User: The target is a TPM domain-containing protein.

Target sequence: MRSPKVEGASEEHEPTPILRALRFVAKKSTGEVRVHVSRDRFEKDPMGTALRLFEEFGMTRTTDRNAVLVYLNRATRRFAVIADEGVHRAVGQKYWDGLAANFSEDLRGTHFENAIALLVFSVGTTLAKKFPRD

Starting nanobody, numbered sequentially along its chain: QVQLVESGGGLVQAGGSLRLSCAASGRTVRRFSMGWFRQAPGKEREFVAVVYGSDGSTDYAHSVKGRFTISRDNAKNTVYLQMNSLKPEDTAVYYCAVFGVMLTISTEDYWGQGTQVTVSS

The two are predicted to dock like this:
């Protein structure tokens, strides 16, 4: 059983919206979603950092190559989403374009943690359809 | 930590060939899928080709199937696009990319600088 995690993490006594979304994914899909939050003010390359973390966390080792990393640097206000090739094969590039547009709109309309939770839930819904847990 | 550098573009007559290269710095990209997009003036960026990290299988846009071949040299951390039977419609800036990545909301896109391919009739 995969445990939901928020790397870099929350100090709350109750489930945050992000943690609730991660638990939904773990319950409904064989895919993994991780959220990693950094506060490194000196980081210049969020995608490079996210790619490195994806490998260091062993996220390419899922059976269906279906892990997703959501990386956020709060200090620089940049983020990256890394999806393994199994997800890309299942959804294609247009899916990512739509996800990015919705996330951009959500960031303008709500608190950033809620926007990330919506992003994780959207990815999770797709993973549940493409890679259901039986 | 990851830089993508495209090269090999240029001017070529229709029916000719070019080979593009994309050198990636950083050992973390070896297991990722990589590929090419292109953008002609006034048009949206479009997918061209991908080589998957897991098994080296490939996929192509319909408009380039049979004419373009993508390949990968993991020892050199480099992806190649062999473009044969070029048509004026292939004229575009070609960008190397890591697939499955949604770039940040900020104005920075994670692409290489691109390489211009111009096909004259």
């Amino acid at each position: 059983m995969r445990s939901p995690k928020v790397e870099g993490a929350s100090e709350e006594h109750e489930p945050t919206p992000i943690l609730r979304a991660l638990r939904f994914v773990a319950k409904k899909s064989t895919g993994e979603v991780r959220v990693h939050v950094s506060r490194d003010r000196f980081e210049k390359d969020p995608m490079g950092t996210a790619l490195r973390l994806f490998e260091e966390f062993g996220m390419t080792r899922t059976t269906d190559r279906n892990a997703v990393l959501v990386y956020l640097n709060r200090a620089t206000r940049r983020f990256a989403v890394i999806a393994d090739e199994g997800v890309h094969r299942a959804v294609g590039q247009k899916y990512w374009d739509g996800l990015a547009a919705n996330f951009s709109e959500d960031l303008r309309g709500t608190h950033f943690e809620n926007a990330i939770a919506l992003l994780v839930f959207s990815v999770g819904t797709t993973l549940a359809k493409k890679f259901p847990r039986d | 930590q990851v830089q993508l550098v495209e090269s090999g573009g240029g001017l070529v007559q229709a029916g000719g060939s070019l080979r593009l290269s994309c050198a990636a710095s950083g050992r973390t990209v070896r297991r990722f899928s990589m590929g090419w997009f292109r953008q002609a003036p006034g048009k949206e960026r479009e997918f061209v080709a991908v080589v998957y990290g897991s098994d080296g299988s490939t996929d192509y846009a319909h408009s380039v199937k049979g004419r373009f071949t993508i390949s990968r040299d993991n020892a050199k951390n480099t992806v190649y696009l062999q473009m044969n039977s070029l048509k004026p419609e292939d004229t575009a800036v070609y960008y190397c990319a890591v697939f499955g990545v949604m770039l940040t909301i900020s104005t920075e896109d994670y692409w290489g600088q691109g390489t211009q391919v111009t096909v004259s009739s």

All structures and binding outcomes here are predicted rather than measured. What does T28I do in the binder's CDR1?

Reply: T28I leaves predicted binding about the same, so the starting sequence remains the working design. The binder's T28 rests against target R52. The variant cannot be placed reliably on the target, so what isoleucine touches is unclear.

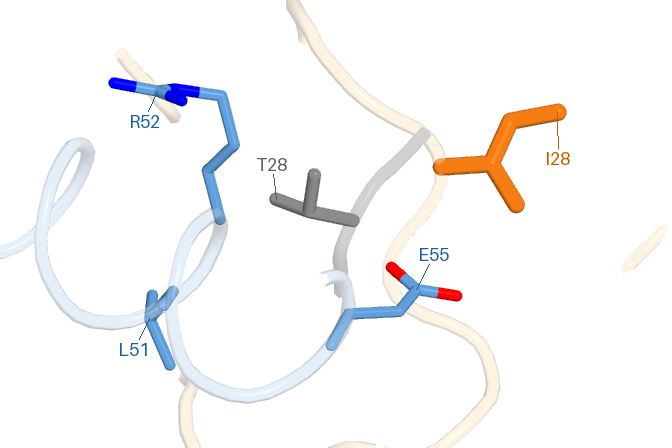
T28I, overlaid on the earlier design's pose, with the old side chain gray, the new one orange and target L51, R52 and E55 blue. Throughout, dashed lines are the polar contacts of just the one model drawn; the text counts only contacts that most of the models share.

User: What about S54R in CDR2?

Reply: S54R comes out behind in the prediction. The serine hydrogen-bonds to target E85 through both backbone and side chain. Arginine offers a complementary charge, but the variant has no dependable pose, which may mean a short polar group fits better here.

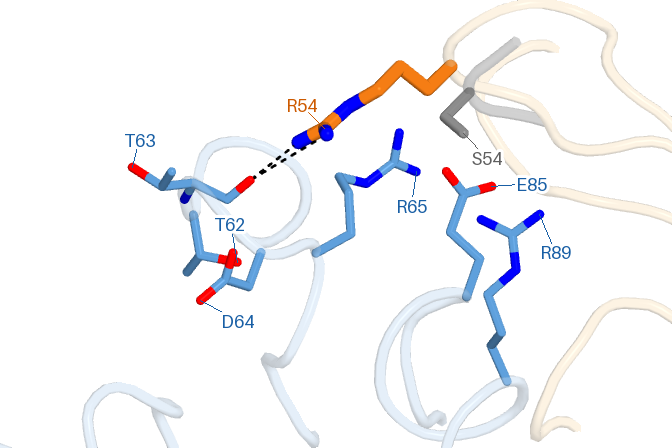
S54R beside target R65, E85 and R89.

User: And G100R in CDR3?

Reply: That variant is a poorer predicted binder. The binder's G100 pairs backbone to backbone with A83 on a target strand. With arginine the placement is uncertain; a side chain may interfere with this close approach.

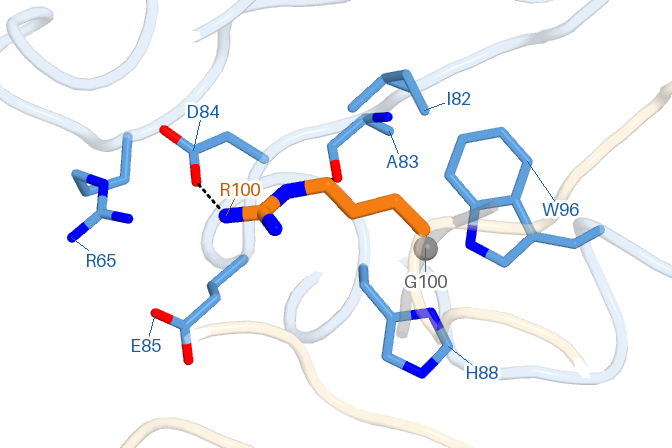
G100R near target A83, E85, H88 and W96.

User: How does Y52E fare in CDR2?

Reply: Y52E is predicted to weaken binding. The tyrosine lies against target E85 and R89. No clear pose emerges for the variant, but losing the ring and bringing a negative charge near E85 could both hurt.

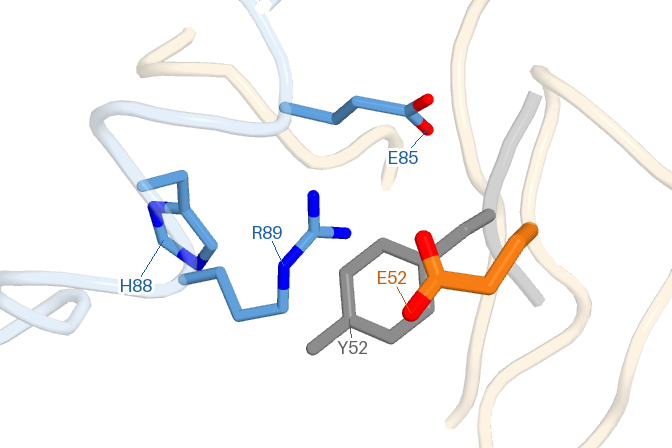
Y52E with target E85, H88 and R89.

User: What happens with F99M in CDR3?

Reply: F99M comes out ahead in the prediction and enters the working design. Both side chains contact target H88, and the gains appear next door: binder V101 adds a backbone hydrogen bond to target Q93, and binder M102 meets target W96. Flexible methionine may let the loop settle better than a rigid ring does.

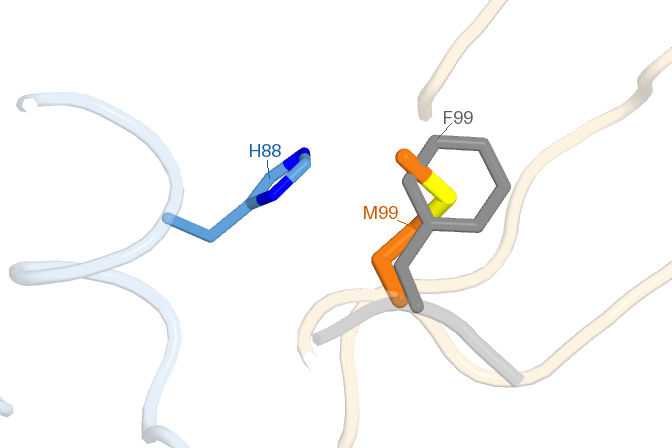
F99M beside target H88.

User: What does Y52T do?

Reply: It falls far behind the working design in the prediction. Tyrosine's ring covers target E85 and R89, whereas the threonine variant has no trustworthy placement. Since neutral threonine and charged glutamate both do worse, the missing aromatic surface is a plausible common cause.

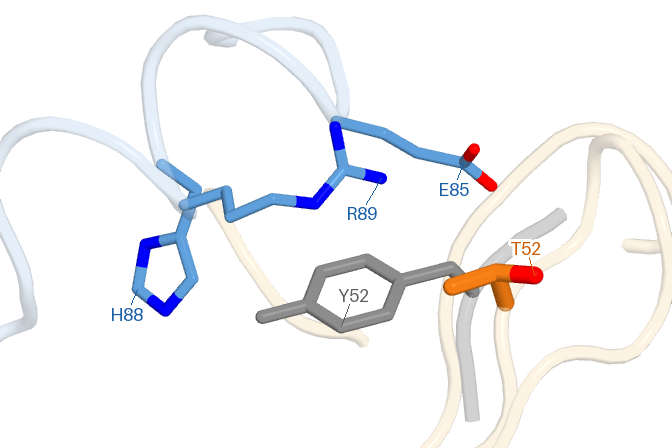
Y52T near target E85, H88 and R89.

User: What about T28I with M99 now in the binder?

Reply: This time T28I gives a far better predicted binder, and it is kept. In the working design, T28 only grazes target E55, while isoleucine lies along L51, R52 and E55 of a target helix. Binder V2 also gains target G48, though binder Y110 loses target M47.

Isoleucine probably suits the nonpolar patch formed by the leucine and the carbon stems of its charged neighbours. The same mutation made no clear difference before F99M, so its benefit depends on the surrounding design.

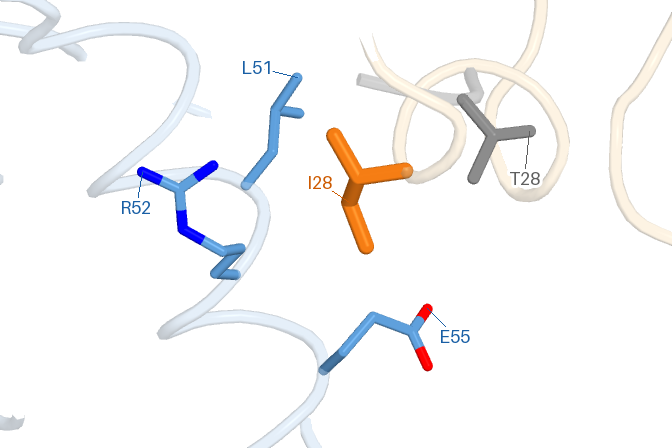
T28I with target L51, R52 and E55, the old binder overlaid on the new pose.

User: How about V101L in CDR3?

Reply: V101L is predicted to weaken binding greatly. Valine touches target M47 and I82, but leucine keeps only M47 and the pose shifts. Among other changes, binder I28 loses target R52, and binder R31 trades target E55 for hydrogen bonds to T60 and R65. Valine's compact, beta-branched shape seems to matter beyond its hydrophobicity.

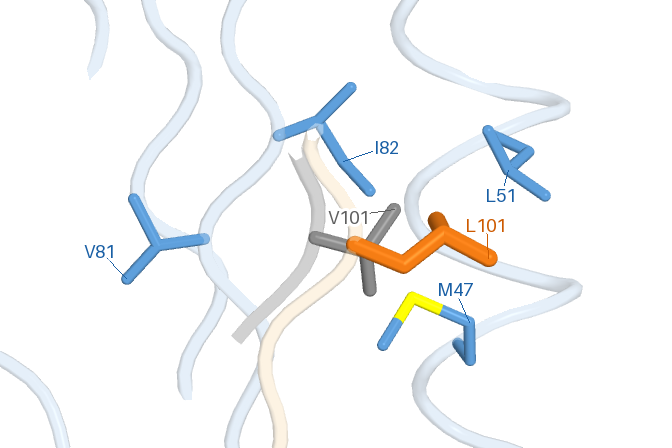
V101L among target M47, L51, V81 and I82.

User: And L103S, further along that loop?

Reply: The prediction puts L103S far behind. Leucine spans target M47 and A80, while serine reaches only A80. Binder Y110 regains M47, but binder V2 loses its backbone hydrogen bond to target D45 and its contact with G48, and binder I28 loses target R52. Removing this nonpolar side chain apparently loosens distant contacts too.

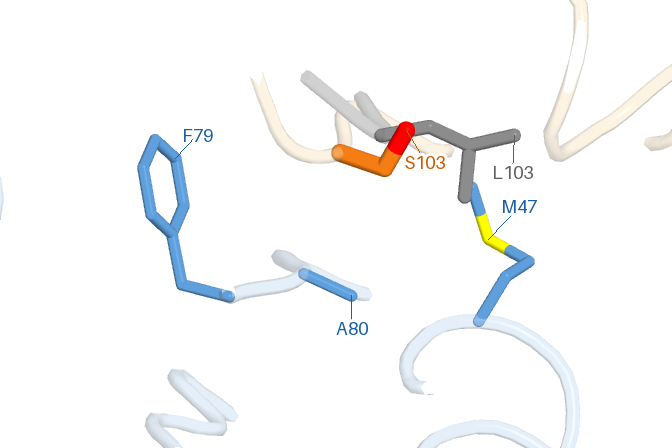
L103S beside target M47, F79 and A80.

User: What does G100K do?

Reply: It makes a much poorer predicted binder. Glycine's backbone bond to target A83 gives way to an unresolved binding arrangement. As with arginine, a long side chain may be hard to accommodate.

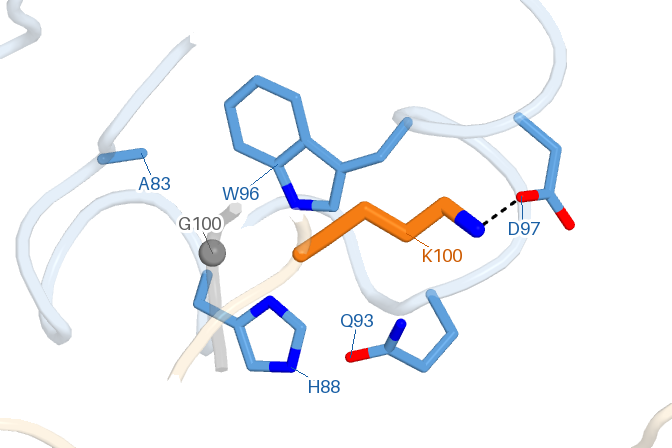
G100K near target A83, H88, Q93 and W96.

User: What if F32Q and S33H in CDR1 are combined with G100L?

Reply: Together they are predicted to weaken binding sharply. In the working design, F32 contacts target L51 and F54, S33 hydrogen-bonds to target E85, and G100 pairs with target A83. The variant has no reliable pose, and the loss cannot be assigned to any one mutation.

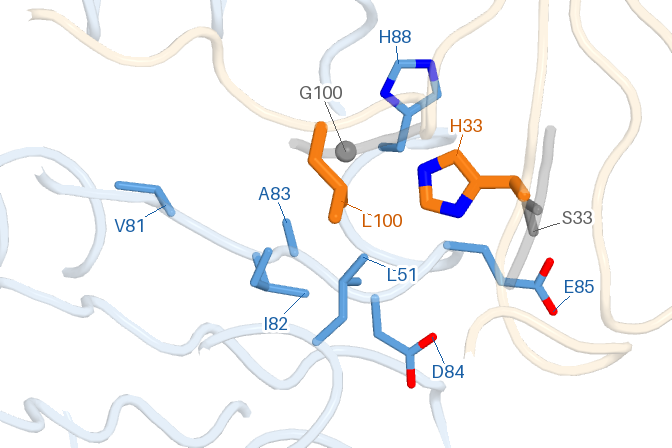
G100L and S33H with target L51, I82, A83, E85 and H88.

User: How about G53S in CDR2 with T104D and I105R in CDR3?

Reply: This variant is a better predicted binder, and all three mutations join the working design. Where binder G53 only brushes target E85, serine hydrogen-bonds to it through backbone and side chain. Binder T104 skims target F79, whereas aspartate sits against F79 and R78 and forms a salt bridge with the latter.

Binder I105 has marginal contact with target R77 and S104, and arginine finds no steady partner. Elsewhere, binder Y110 recovers target M47. The new polar bonds plausibly explain the gain, although no mutation is isolated.

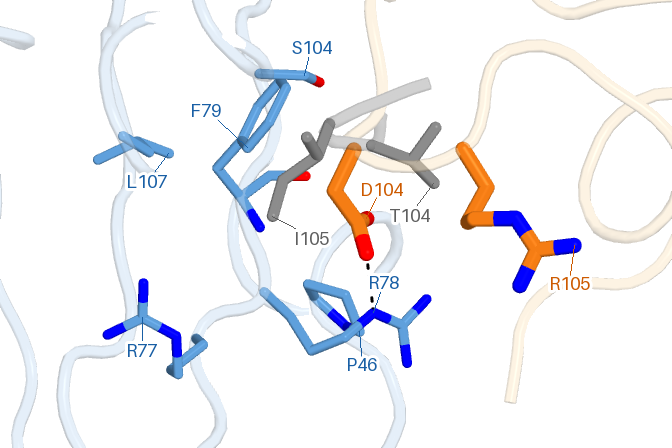
T104D and I105R near target R77, R78, F79 and S104.

User: What comes of S33A, M102I and L103S together?

Reply: They come out behind in the prediction. Binder A33 has a backbone hydrogen bond to target E85 in place of serine's side-chain bond. Binder I102 keeps the backbone pairing with target V81 and still touches W96 and A100, but loses methionine's packing against V81, L99 and L119. Binder S103 holds target M47 but loses A80. Reduced nonpolar contact is a likely cause, though the effects cannot be separated.

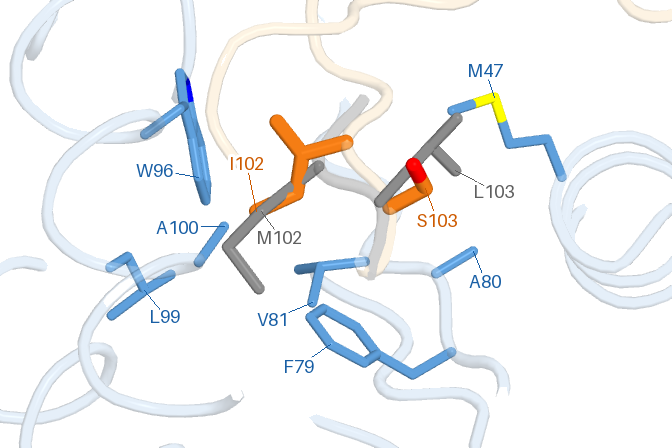
M102I and L103S among target M47, A80, V81, W96, L99 and A100.

User: And G100F?

Reply: G100F is a far poorer predicted binder. Phenylalanine retains the backbone bond to target A83 and adds packing with A83 and H88, while binder Y52 gains a hydrogen bond to H88. These contacts do not explain the result. Glycine may allow a backbone shape that is costly for other residues.

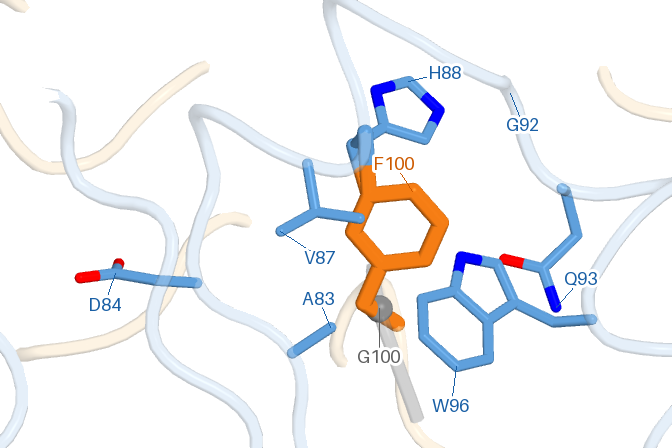
G100F beside target A83, H88, Q93 and W96.

User: What about S33K and Y52Q with Y110L in CDR3?

Reply: That combination lands far behind in the prediction. It replaces the serine bonded to target E85, the ring against target E85, H88 and R89, and the ring against target M47. The variant's position is too uncertain to read new contacts. The result fits the other Y52 substitutions, but any of the three could contribute.

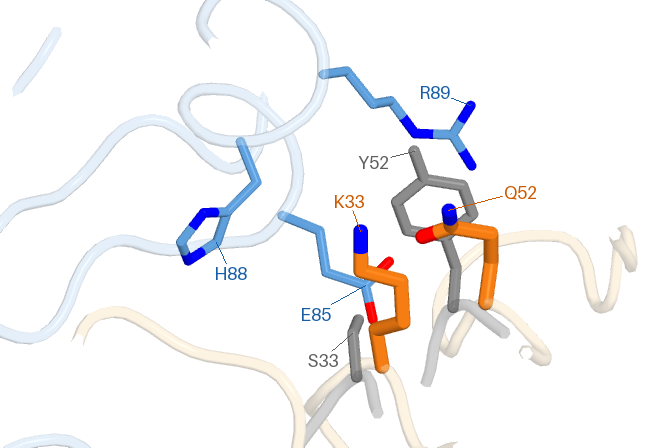
Y52Q and S33K with target E85, H88 and R89.

User: Which design is best overall?

Reply: The working design carrying T28I, G53S, F99M, T104D and I105R. It is a far better predicted binder than the start, and its interface is modelled with confidence.

Final sequence: QVQLVESGGGLVQAGGSLRLSCAASGRIVRRFSMGWFRQAPGKEREFVAVVYSSDGSTDYAHSVKGRFTISRDNAKNTVYLQMNSLKPEDTAVYYCAVMGVMLDRSTEDYWGQGTQVTVSS

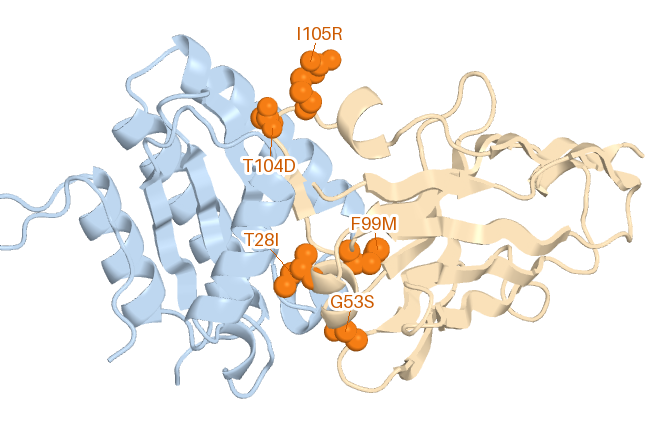
The final complex, with the target pale blue, the binder pale orange and side chains that differ from the start as orange spheres.

User: What does this target want from a binder?

Reply: The predictions favor a CDR3 that pairs its backbone with a target strand, through G100 to target A83 and M102 to target V81. Nonpolar binder side chains of particular shapes surround that pairing: flexible M99 against target H88, compact V101 against target M47 and I82, long M102 reaching target W96, L99 and L119, and L103 across target M47 and A80. In CDR1, I28 and F32 cover the helix around target L51, with I28 helping once M99 is present.

On the polar side, the favored design offers small hydrogen-bonding serines at 33, 53 and 54 to target E85, and an aromatic Y52 to target H88 and R89. Its acidic D104 faces target R78, although D104 and S53 are supported only as part of a combination.

The predictions argue against replacing the binder's G100 with bulky residues, removing the ring at 52, putting arginine at 54, lengthening V101 to leucine, or making 103 small and polar.